# Reshaping an Antibody Interface on 5-Hydroxyisourate Hydrolase

The target is 5-hydroxyisourate hydrolase; the binder is an antibody variable fragment with a heavy chain (HC) and a light chain (LC).

Target sequence: MSQITSHVLDLSVGRPAAGVPLSLFKLDEIDQSKVTETIGRGVTNEDGRATDLVETNIVLKKGSYKLHFNLSSYFKGRGIKIFFPSADIIFVIEGTGEHYHIPLLLSPFGYSTYRGS

Starting design: VH: EVQLQESGPSLVKPSQTLSLTCSVTGDSFGDDLRSWIRKFPGNKLEYMGYIGINGDTEYHPSLKSRISITRDTSKNQYYLQLNSVTTEDTATYYCARGNLEYWGQGTSVTVSS VL: DIVLTQSPATLSVTPGDSVSLSCRASQSIDFNLHWYQQKSHESPRLLIKYADISVSGIPSRFSGSGSGTDFTLSINSVETEDFGMYFCQQDSSDPYTFGGGTKLEIK

The two are predicted to dock like this:
Amino acid sequence: MSQITSHVLDLSVGRPAAGVPLSLFKLDEIDQSKVTETIGRGVTNEDGRATDLVETNIVLKKGSYKLHFNLSSYFKGRGIKIFFPSADIIFVIEGTGEHYHIPLLLSPFGYSTYRGS
Amino acid sequence: EVQLQESGPSLVKPSQTLSLTCSVTGDSFGDDLRSWIRKFPGNKLEYMGYIGINGDTEYHPSLKSRISITRDTSKNQYYLQLNSVTTEDTATYYCARGNLEYWGQGTSVTVSS
Amino acid sequence: DIVLTQSPATLSVTPGDSVSLSCRASQSIDFNLHWYQQKSHESPRLLIKYADISVSGIPSRFSGSGSGTDFTLSINSVETEDFGMYFCQQDSSDPYTFGGGTKLEIK
Repeated sequence: MSQITSHVLDLSVGRPAAGVPLSLFKLDEIDQSKVTETIGRGVTNEDGRATDLVETNIVLKKGSYKLHFNLSSYFKGRGIKIFFPSADIIFVIEGTGEHYHIPLLLSPFGYSTYRGS
Repeated sequence: EVQLQESGPSLVKPSQTLSLTCSVTGDSFGDDLRSWIRKFPGNKLEYMGYIGINGDTEYHPSLKSRISITRDTSKNQYYLQLNSVTTEDTATYYCARGNLEYWGQGTSVTVSS
Repeated sequence: DIVLTQSPATLSVTPGDSVSLSCRASQSIDFNLHWYQQKSHESPRLLIKYADISVSGIPSRFSGSGSGTDFTLSINSVETEDFGMYFCQQDSSDPYTFGGGTKLEIK
């Protein structure tokens, strides 16, 4: 449904990470430290999924995007101290309407990501 | 469905200790913060503090010297202890969990001679 | 402590009016701002989380906006059951703090 989706797994407890706030941003093509637009925002559901970051009728233009995960809000809601307050994952899309899935494997002191399907 | 219920005395004398219990029933996802909040006369809310899943606590700085939040995971309960109360501690006390999505119904506590 | 300043303190409206309630933070809290409704003799009820994210079971007439230091709760076409107190709350840094509240009352 959304062109961009994510799935967060909390590896410290072996379960989906529900309640992780996410923001999807469009980045400036010359200076990727600059956000030019907030595309969408969401919070992971009980299955740890963010499935509505982009409106169904929107096809994102070619360029660089950032998916921001608010890890501190998630872990603080569980009373767990962490090292990484957020994770910023920058990726490129081609503008053809292709779907991109960007999962996050999460623990209190580490994370990893990959392009999923 | 998650339910929280506060219990304890409704009247406490100054200089005594206020002790409240929060009992949690329903969904057993007990891996989030357990919080206490109070509402003073005049509708002012104060976040008193929390206990996390690993037992770490965080308290409002103004209460740090006299507050204790503890838990008994086998009973699915957690507790507020507030020492040396004064009439300024008169409030409705709420327990809550997580990002304050679930609240108890509140218990009114009056501190009076 | 992060101070949340809500305005106005009281808002008197007729049912059917649309209104906006303001919450201003003393420093940036990004999107870590939540809105609650509290009616007389009830517990607070979460309306909007993370500035603008809807909560299941909350009527769609409630919406939120803002980030950083300036936040707004909007109620489109106020209904009689909407009268009561509205609080903002931040969880960006300890201690968590609440705004002083806005009372929404019938004109």

All structures and outcomes here are computed by a prediction model, and no experiment has confirmed them. Residues are numbered sequentially along each chain shown.

## HC Phe29Ile

The first round replaces an aromatic side chain in CDR-H1 with a smaller, branched one. HC Phe29Ile probably makes no difference to binding, so the starting design remains the running best. Neither Phe29 nor Ile29 makes a steady contact with the target, which may be why the exchange matters so little. HC Ile53 loses its contact with the target's Ile80, but without a visible penalty.

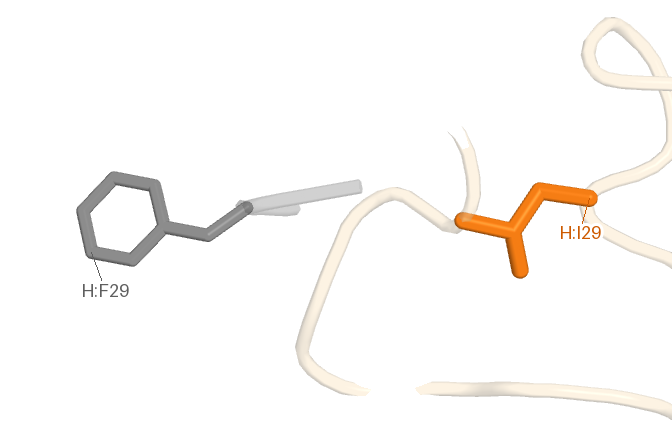
Close-up of HC Phe29Ile, with the old side chain in gray and the new one in orange; the old binder is laid onto the new pose, and no target residue (blue elsewhere) is close enough to be drawn. Here and below, any dashes link polar atoms that lie close in one sampled model; the text follows the consensus of the predictions, so the two can differ.

## HC Phe29Ile with HC Asp32Ala

This round repeats Phe29Ile and adds Asp32Ala, also in CDR-H1. Assuming the binder acquires both substitutions, the complex is predicted to be less stable, and neither is kept. Asp32 sits at the edge of the interface, lightly touching the target's Gly77 and Arg78; Ala32 reaches only Gly77. The shorter, uncharged side chain may give up a little attraction to Arg78, but so slight a contact hardly accounts for the loss.

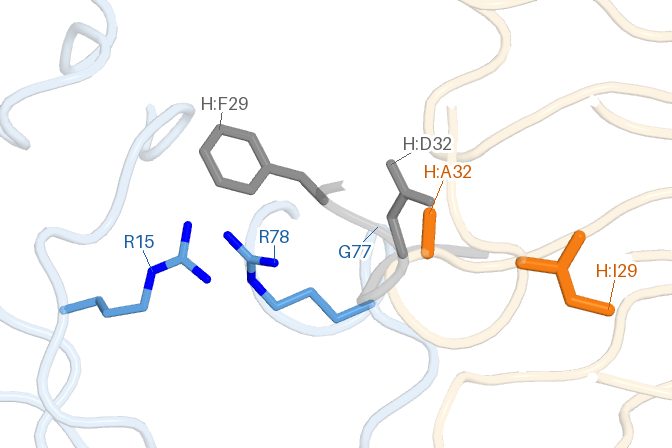
Close-up of HC Phe29Ile and HC Asp32Ala, with the target's Arg15, Gly77 and Arg78.

## LC Ser92Glu

Here a small polar residue in CDR-L3 becomes a longer, negatively charged one. The prediction places LC Ser92Glu level with the running best, which stays unchanged. Ser92 only grazes the target's Lys76, and so does Glu92. Opposite charges could attract, but the model shows no salt bridge, so the new charge probably has little to work with.

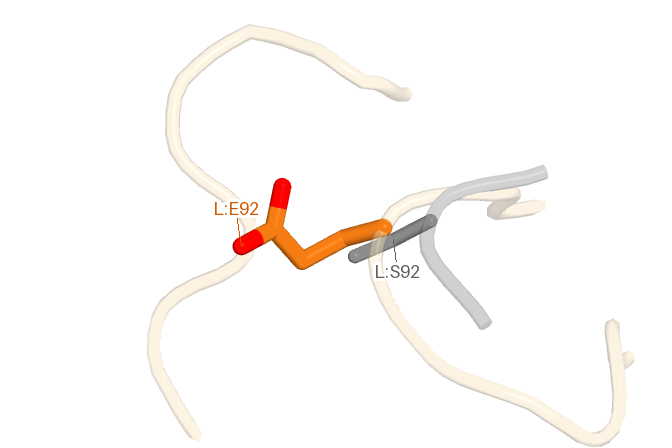
Close-up of LC Ser92Glu, with no target residue close enough to be drawn.

## HC Gly52Ile with LC Phe31Met

Two substitutions arrive together: Gly52Ile in CDR-H2 and Phe31Met in CDR-L1. Against the running best, the double variant loses on predicted affinity and is set aside. Met31 still lies against the target's Arg41, as Phe31 does. Ile52 gains contact with Gly79, yet the binder shifts, and HC Leu33 and HC Ile53 lose their backbone hydrogen bonds to Gly77 and Arg78. The bulk added at Gly52 may crowd this backbone-paired region, although the pair does not isolate its effect.

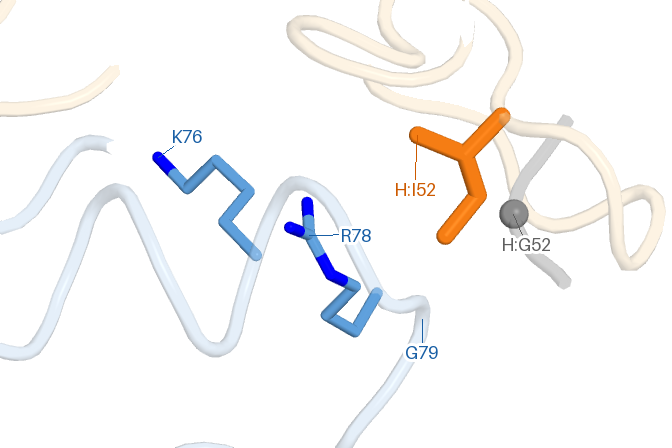
Close-up of HC Gly52Ile, with the target's Lys76, Arg78 and Gly79.

## HC Leu33Phe with LC Tyr50Leu

This round changes Leu33Phe in CDR-H1 and Tyr50Leu in CDR-L2. The pair likely disfavors complex formation by a large margin, and the running best stands. In that design, Leu33 touches Gly77 and Gly79 and shares a backbone hydrogen bond with Gly77. LC Tyr50 covers Pro21, Val43 and Ser73, while its backbone bonds to Arg41. The model of the variant is too uncertain to say which contacts survive, so neither substitution can be singled out.

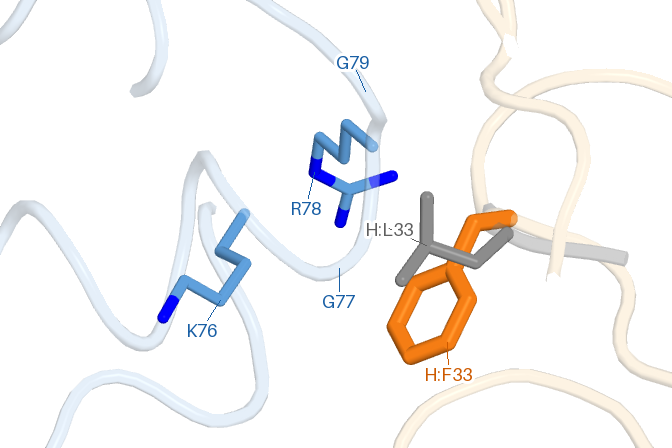
Close-up of HC Leu33Phe, with the target's Lys76, Gly77, Arg78 and Gly79.

## LC Tyr50Ile

Now LC Tyr50 is changed alone, to isoleucine. Tyr50Ile probably impairs binding, so tyrosine stays in the running best. Ile50 keeps contact with Pro21 but loses Val43, Ser73 and the backbone hydrogen bond to Arg41. Nearby, LC Asn32 loses its hydrogen bond to Ser73. New links from HC Glu58 to Lys81 and from LC Asp91 to Lys76 do not make up the difference. The likeliest reason is size: isoleucine is too small to cover the surface that tyrosine does.

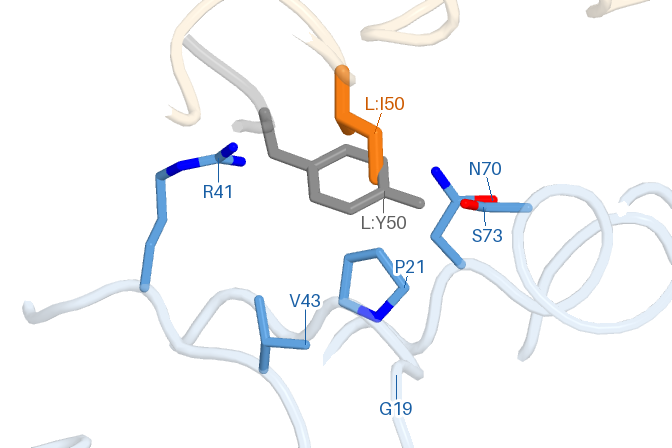
Close-up of LC Tyr50Ile, with the target's Gly19, Pro21, Arg41, Val43, Asn70 and Ser73.

## HC Asn99Glu with LC Asp52Tyr

This round joins Asn99Glu in CDR-H3 to Asp52Tyr in CDR-L2. Assuming the binder acquires both, the complex is predicted to be far less stable, and neither is carried forward. In the running best, Asn99 lightly touches Gly77, whereas Asp52 forms a salt bridge with the target's Arg41. Tyrosine has no negative charge with which to keep that bridge, a plausible part of the loss. The new contacts are too uncertain to apportion the rest.

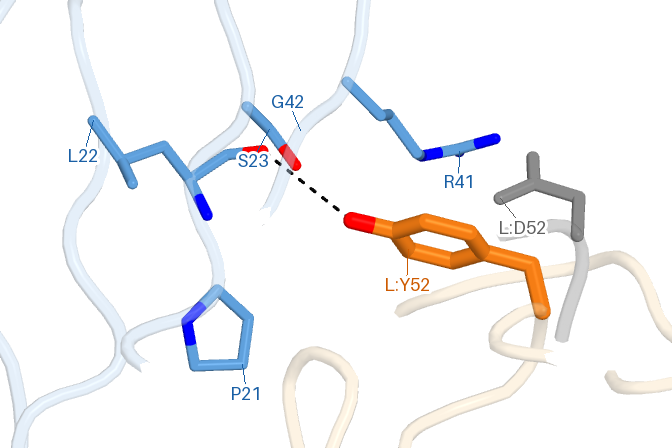
Close-up of LC Asp52Tyr, with the target's Pro21, Leu22, Ser23, Arg41 and Gly42.

## HC Asn54Asp with HC Asp56Trp

Both substitutions fall in CDR-H2, near the target's loop at Gly79 to Lys81. The prediction places the Asn54Asp and Asp56Trp pair below the running best, which is retained. Asn54 makes no steady contact; Asp54 just reaches Gly79 and Ile80. Asp56 grazes Lys81, and Trp56 lies fully against it. More contact therefore does not bring a better prediction. Replacing an acid beside a lysine may sacrifice favorable charge, but the two effects are not separated.

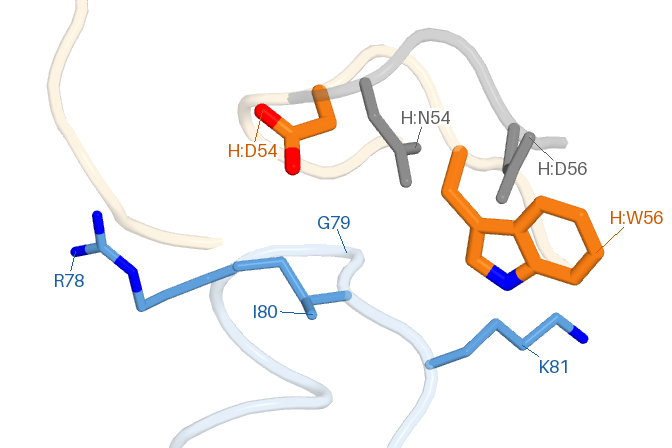
Close-up of HC Asn54Asp and HC Asp56Trp, with the target's Arg78, Gly79, Ile80 and Lys81.

## HC Asp31Thr

An acidic CDR-H1 residue becomes a small, neutral one. Against the running best, the Asp31Thr variant ties on predicted affinity, and Asp31 is retained. Asp31 forms a salt bridge with the target's Arg15; Thr31 cannot, and merely brushes Arg78. The tie suggests that this salt bridge contributes little, perhaps because water competes for both charges.

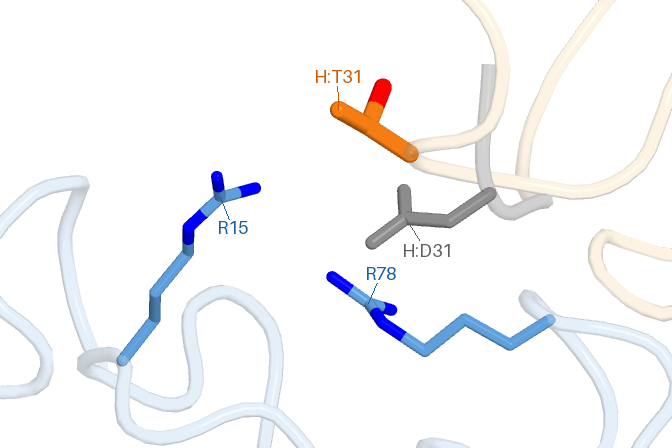
Close-up of HC Asp31Thr, with the target's Arg15 and Arg78.

## LC Phe31Tyr with LC Tyr50Ser

This round pairs Phe31Tyr in CDR-L1 with Tyr50Ser in CDR-L2. The combination likely disfavors complex formation, and the running best is unchanged. Tyr31 still lies against Arg41. Ser50 keeps its backbone hydrogen bond to Arg41 but loses contact with Pro21, Val43 and Ser73. As with Ile50, the smaller side chain probably leaves the surface uncovered, though Phe31Tyr may also contribute. A new salt bridge between HC Glu58 and Lys81 does not rescue the variant.

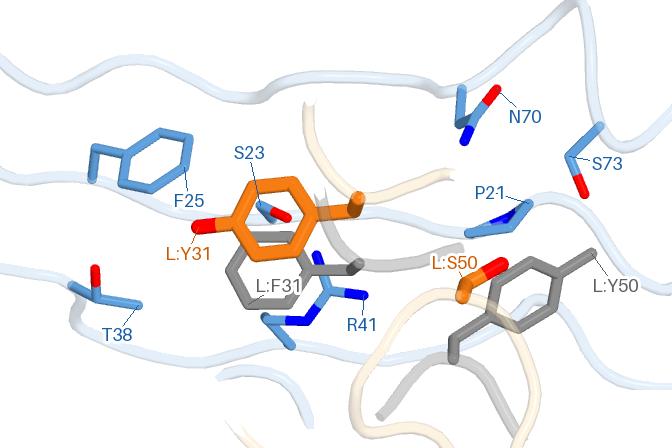
Close-up of LC Phe31Tyr and LC Tyr50Ser, with the target's Pro21, Ser23, Phe25, Thr38, Arg41, Asn70 and Ser73.

## LC Asp52Arg

Here the charge at LC position 52 is reversed. Asp52Arg probably impairs binding, so aspartate stays. The salt bridge with Arg41 disappears. The new arginine instead bonds to Arg41's backbone and pairs with the target's own Asp52. The binder shifts, costing HC Ile53 its backbone hydrogen bond to Arg78 and LC Asn32 its bond to Asn70. Placing a positive charge near Arg41 is probably unfavorable, even with a new partner available.

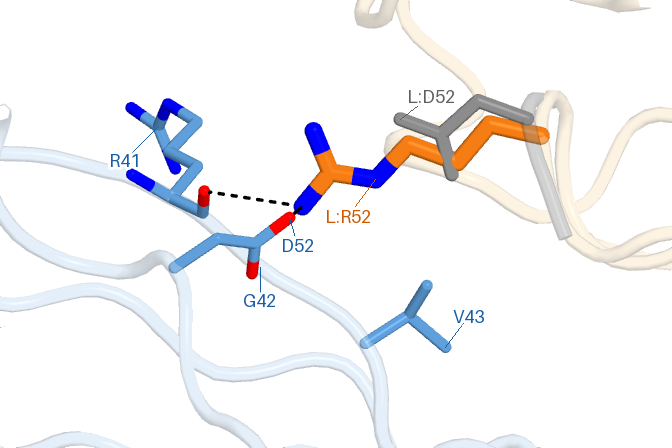
Close-up of LC Asp52Arg, with the old binder laid onto the new pose and the target's Arg41, Gly42, Val43 and Asp52.

## HC Asp32Ala

Asp32Ala returns, this time with Phe29 intact. Assuming the binder acquires this substitution, the complex is predicted to be more stable, and the variant becomes the running best. Ala32 makes the same light contacts with Gly77 and Arg78 as Asp32, so the site itself does not explain the gain. Elsewhere, HC Tyr50 now meets Gly79, and HC Glu58 forms a salt bridge with Lys81; these may help. Why the same substitution fares worse alongside Phe29Ile remains unexplained by the contacts.

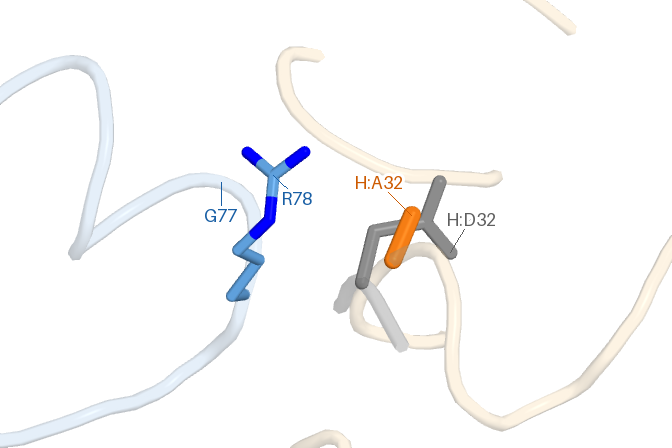
Close-up of HC Asp32Ala, with the target's Gly77 and Arg78.

## HC Asp31Asn

On the new running best, Asp31 becomes asparagine, similar in size but uncharged. The prediction places Asp31Asn level with the running best, which keeps its aspartate. In this model Asp31 only grazes Arg15 and Arg78, and Asn31 retains just the touch on Arg78. As with threonine, losing the negative charge seems to cost little.

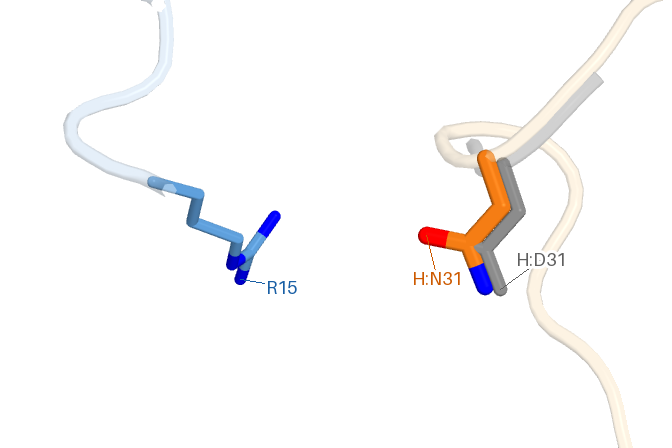
Close-up of HC Asp31Asn, with the target's Arg15.

## HC Leu33Arg with HC Asn54Tyr

This round combines Leu33Arg in CDR-H1 with Asn54Tyr in CDR-H2. Against the running best, the double variant wins on predicted affinity, and both substitutions are carried forward. Arg33 keeps the backbone hydrogen bond to Gly77 and the contacts with Gly77, Arg78 and Gly79. Its side chain also reaches Lys76, hydrogen bonding to that residue's backbone. Tyr54 settles against Ile80, which Asn54 only grazes. A long polar side chain and a broad aromatic one plausibly extend the interface, but their shares of the gain are unknown.

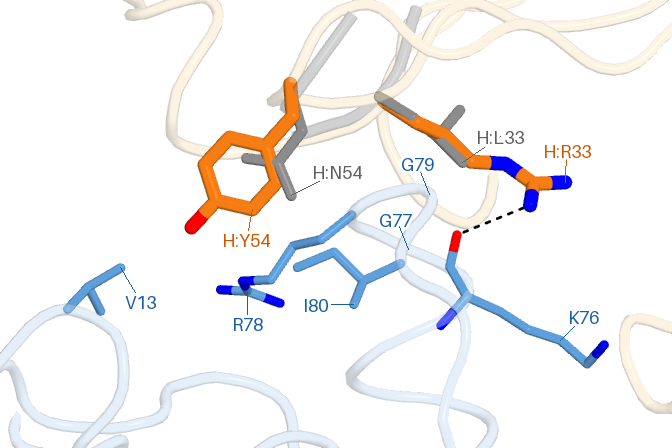
Close-up of HC Leu33Arg and HC Asn54Tyr, with the target's Val13, Lys76, Gly77, Arg78, Gly79 and Ile80.

## HC Tyr54Leu with LC Ile53Trp

The new HC Tyr54 becomes leucine, while Ile53 in CDR-L2 becomes tryptophan. The pair likely disfavors complex formation strongly, and the running best keeps both original residues. Leu54 still touches Ile80, and Trp53 still touches Arg41, Gly42 and Val43. LC Tyr50 loses Val43 but gains a hydrogen bond to Ser73. These modest changes do not explain so large a drop, and the pair does not show which substitution causes it.

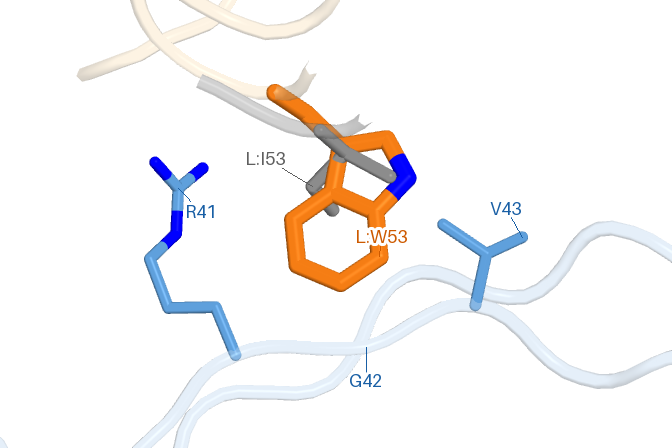
Close-up of LC Ile53Trp, with the target's Arg41, Gly42 and Val43.

## LC Phe31Asp with LC Tyr96Trp

The last round puts an acid at LC position 31 in CDR-L1 and a larger aromatic at position 96 in CDR-L3. Together, Phe31Asp and Tyr96Trp probably make no difference to binding, and neither is adopted. Asp31 gains a salt bridge with Arg41, and Trp96 makes fuller contact with Lys76. Meanwhile, HC Asn99 loses its hydrogen bond to Gly77's backbone, which may offset the gains.

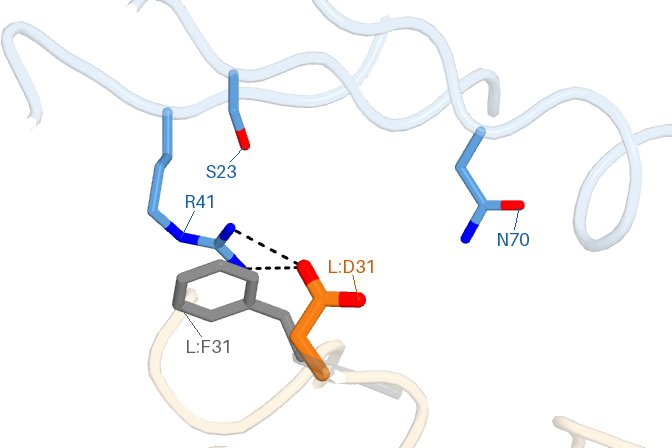
Close-up of LC Phe31Asp, with the target's Ser23, Arg41 and Asn70.

## The overall best design

The overall best design carries HC Asp32Ala, Leu33Arg and Asn54Tyr. It is predicted to bind far better than the starting design.

Final design: VH: EVQLQESGPSLVKPSQTLSLTCSVTGDSFGDARRSWIRKFPGNKLEYMGYIGIYGDTEYHPSLKSRISITRDTSKNQYYLQLNSVTTEDTATYYCARGNLEYWGQGTSVTVSS VL: DIVLTQSPATLSVTPGDSVSLSCRASQSIDFNLHWYQQKSHESPRLLIKYADISVSGIPSRFSGSGSGTDFTLSINSVETEDFGMYFCQQDSSDPYTFGGGTKLEIK

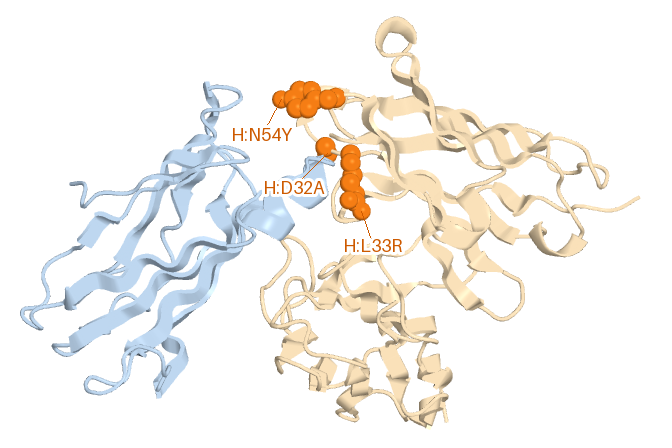
The whole final complex, with the target in pale blue, the binder in pale orange and the side chains that differ from the start as orange spheres.

## What this target wants from a binder

The predictions favor a light chain that covers the strand around Arg41. LC position 50 wants a tyrosine: isoleucine alone does worse, and leucine and serine do worse in pairs. LC position 52 wants a negative charge facing Arg41; arginine loses alone, and tyrosine loses in a pair. LC position 31 is less settled, since aspartate ties when paired with Tyr96Trp. LC Ile53 is best kept, although tryptophan there was tried only alongside another change.

On the heavy chain, the predictions favor contact with the stretch from Lys76 to Lys81. Arginine at position 33 and tyrosine at position 54 do well together, with their separate merits unresolved. Alanine at position 32 helps when Phe29 is kept. Position 31 tolerates loss of charge, despite the salt bridge with Arg15 in the final model. HC Ile53 deserves protection, because its backbone hydrogen bond to Arg78 disappears in two weaker variants.

What to avoid is a small side chain at LC position 50, a positive charge at LC position 52 and, more tentatively, added bulk at HC Gly52. Extra contact alone is a poor guide: several variants gain contacts without any predicted benefit.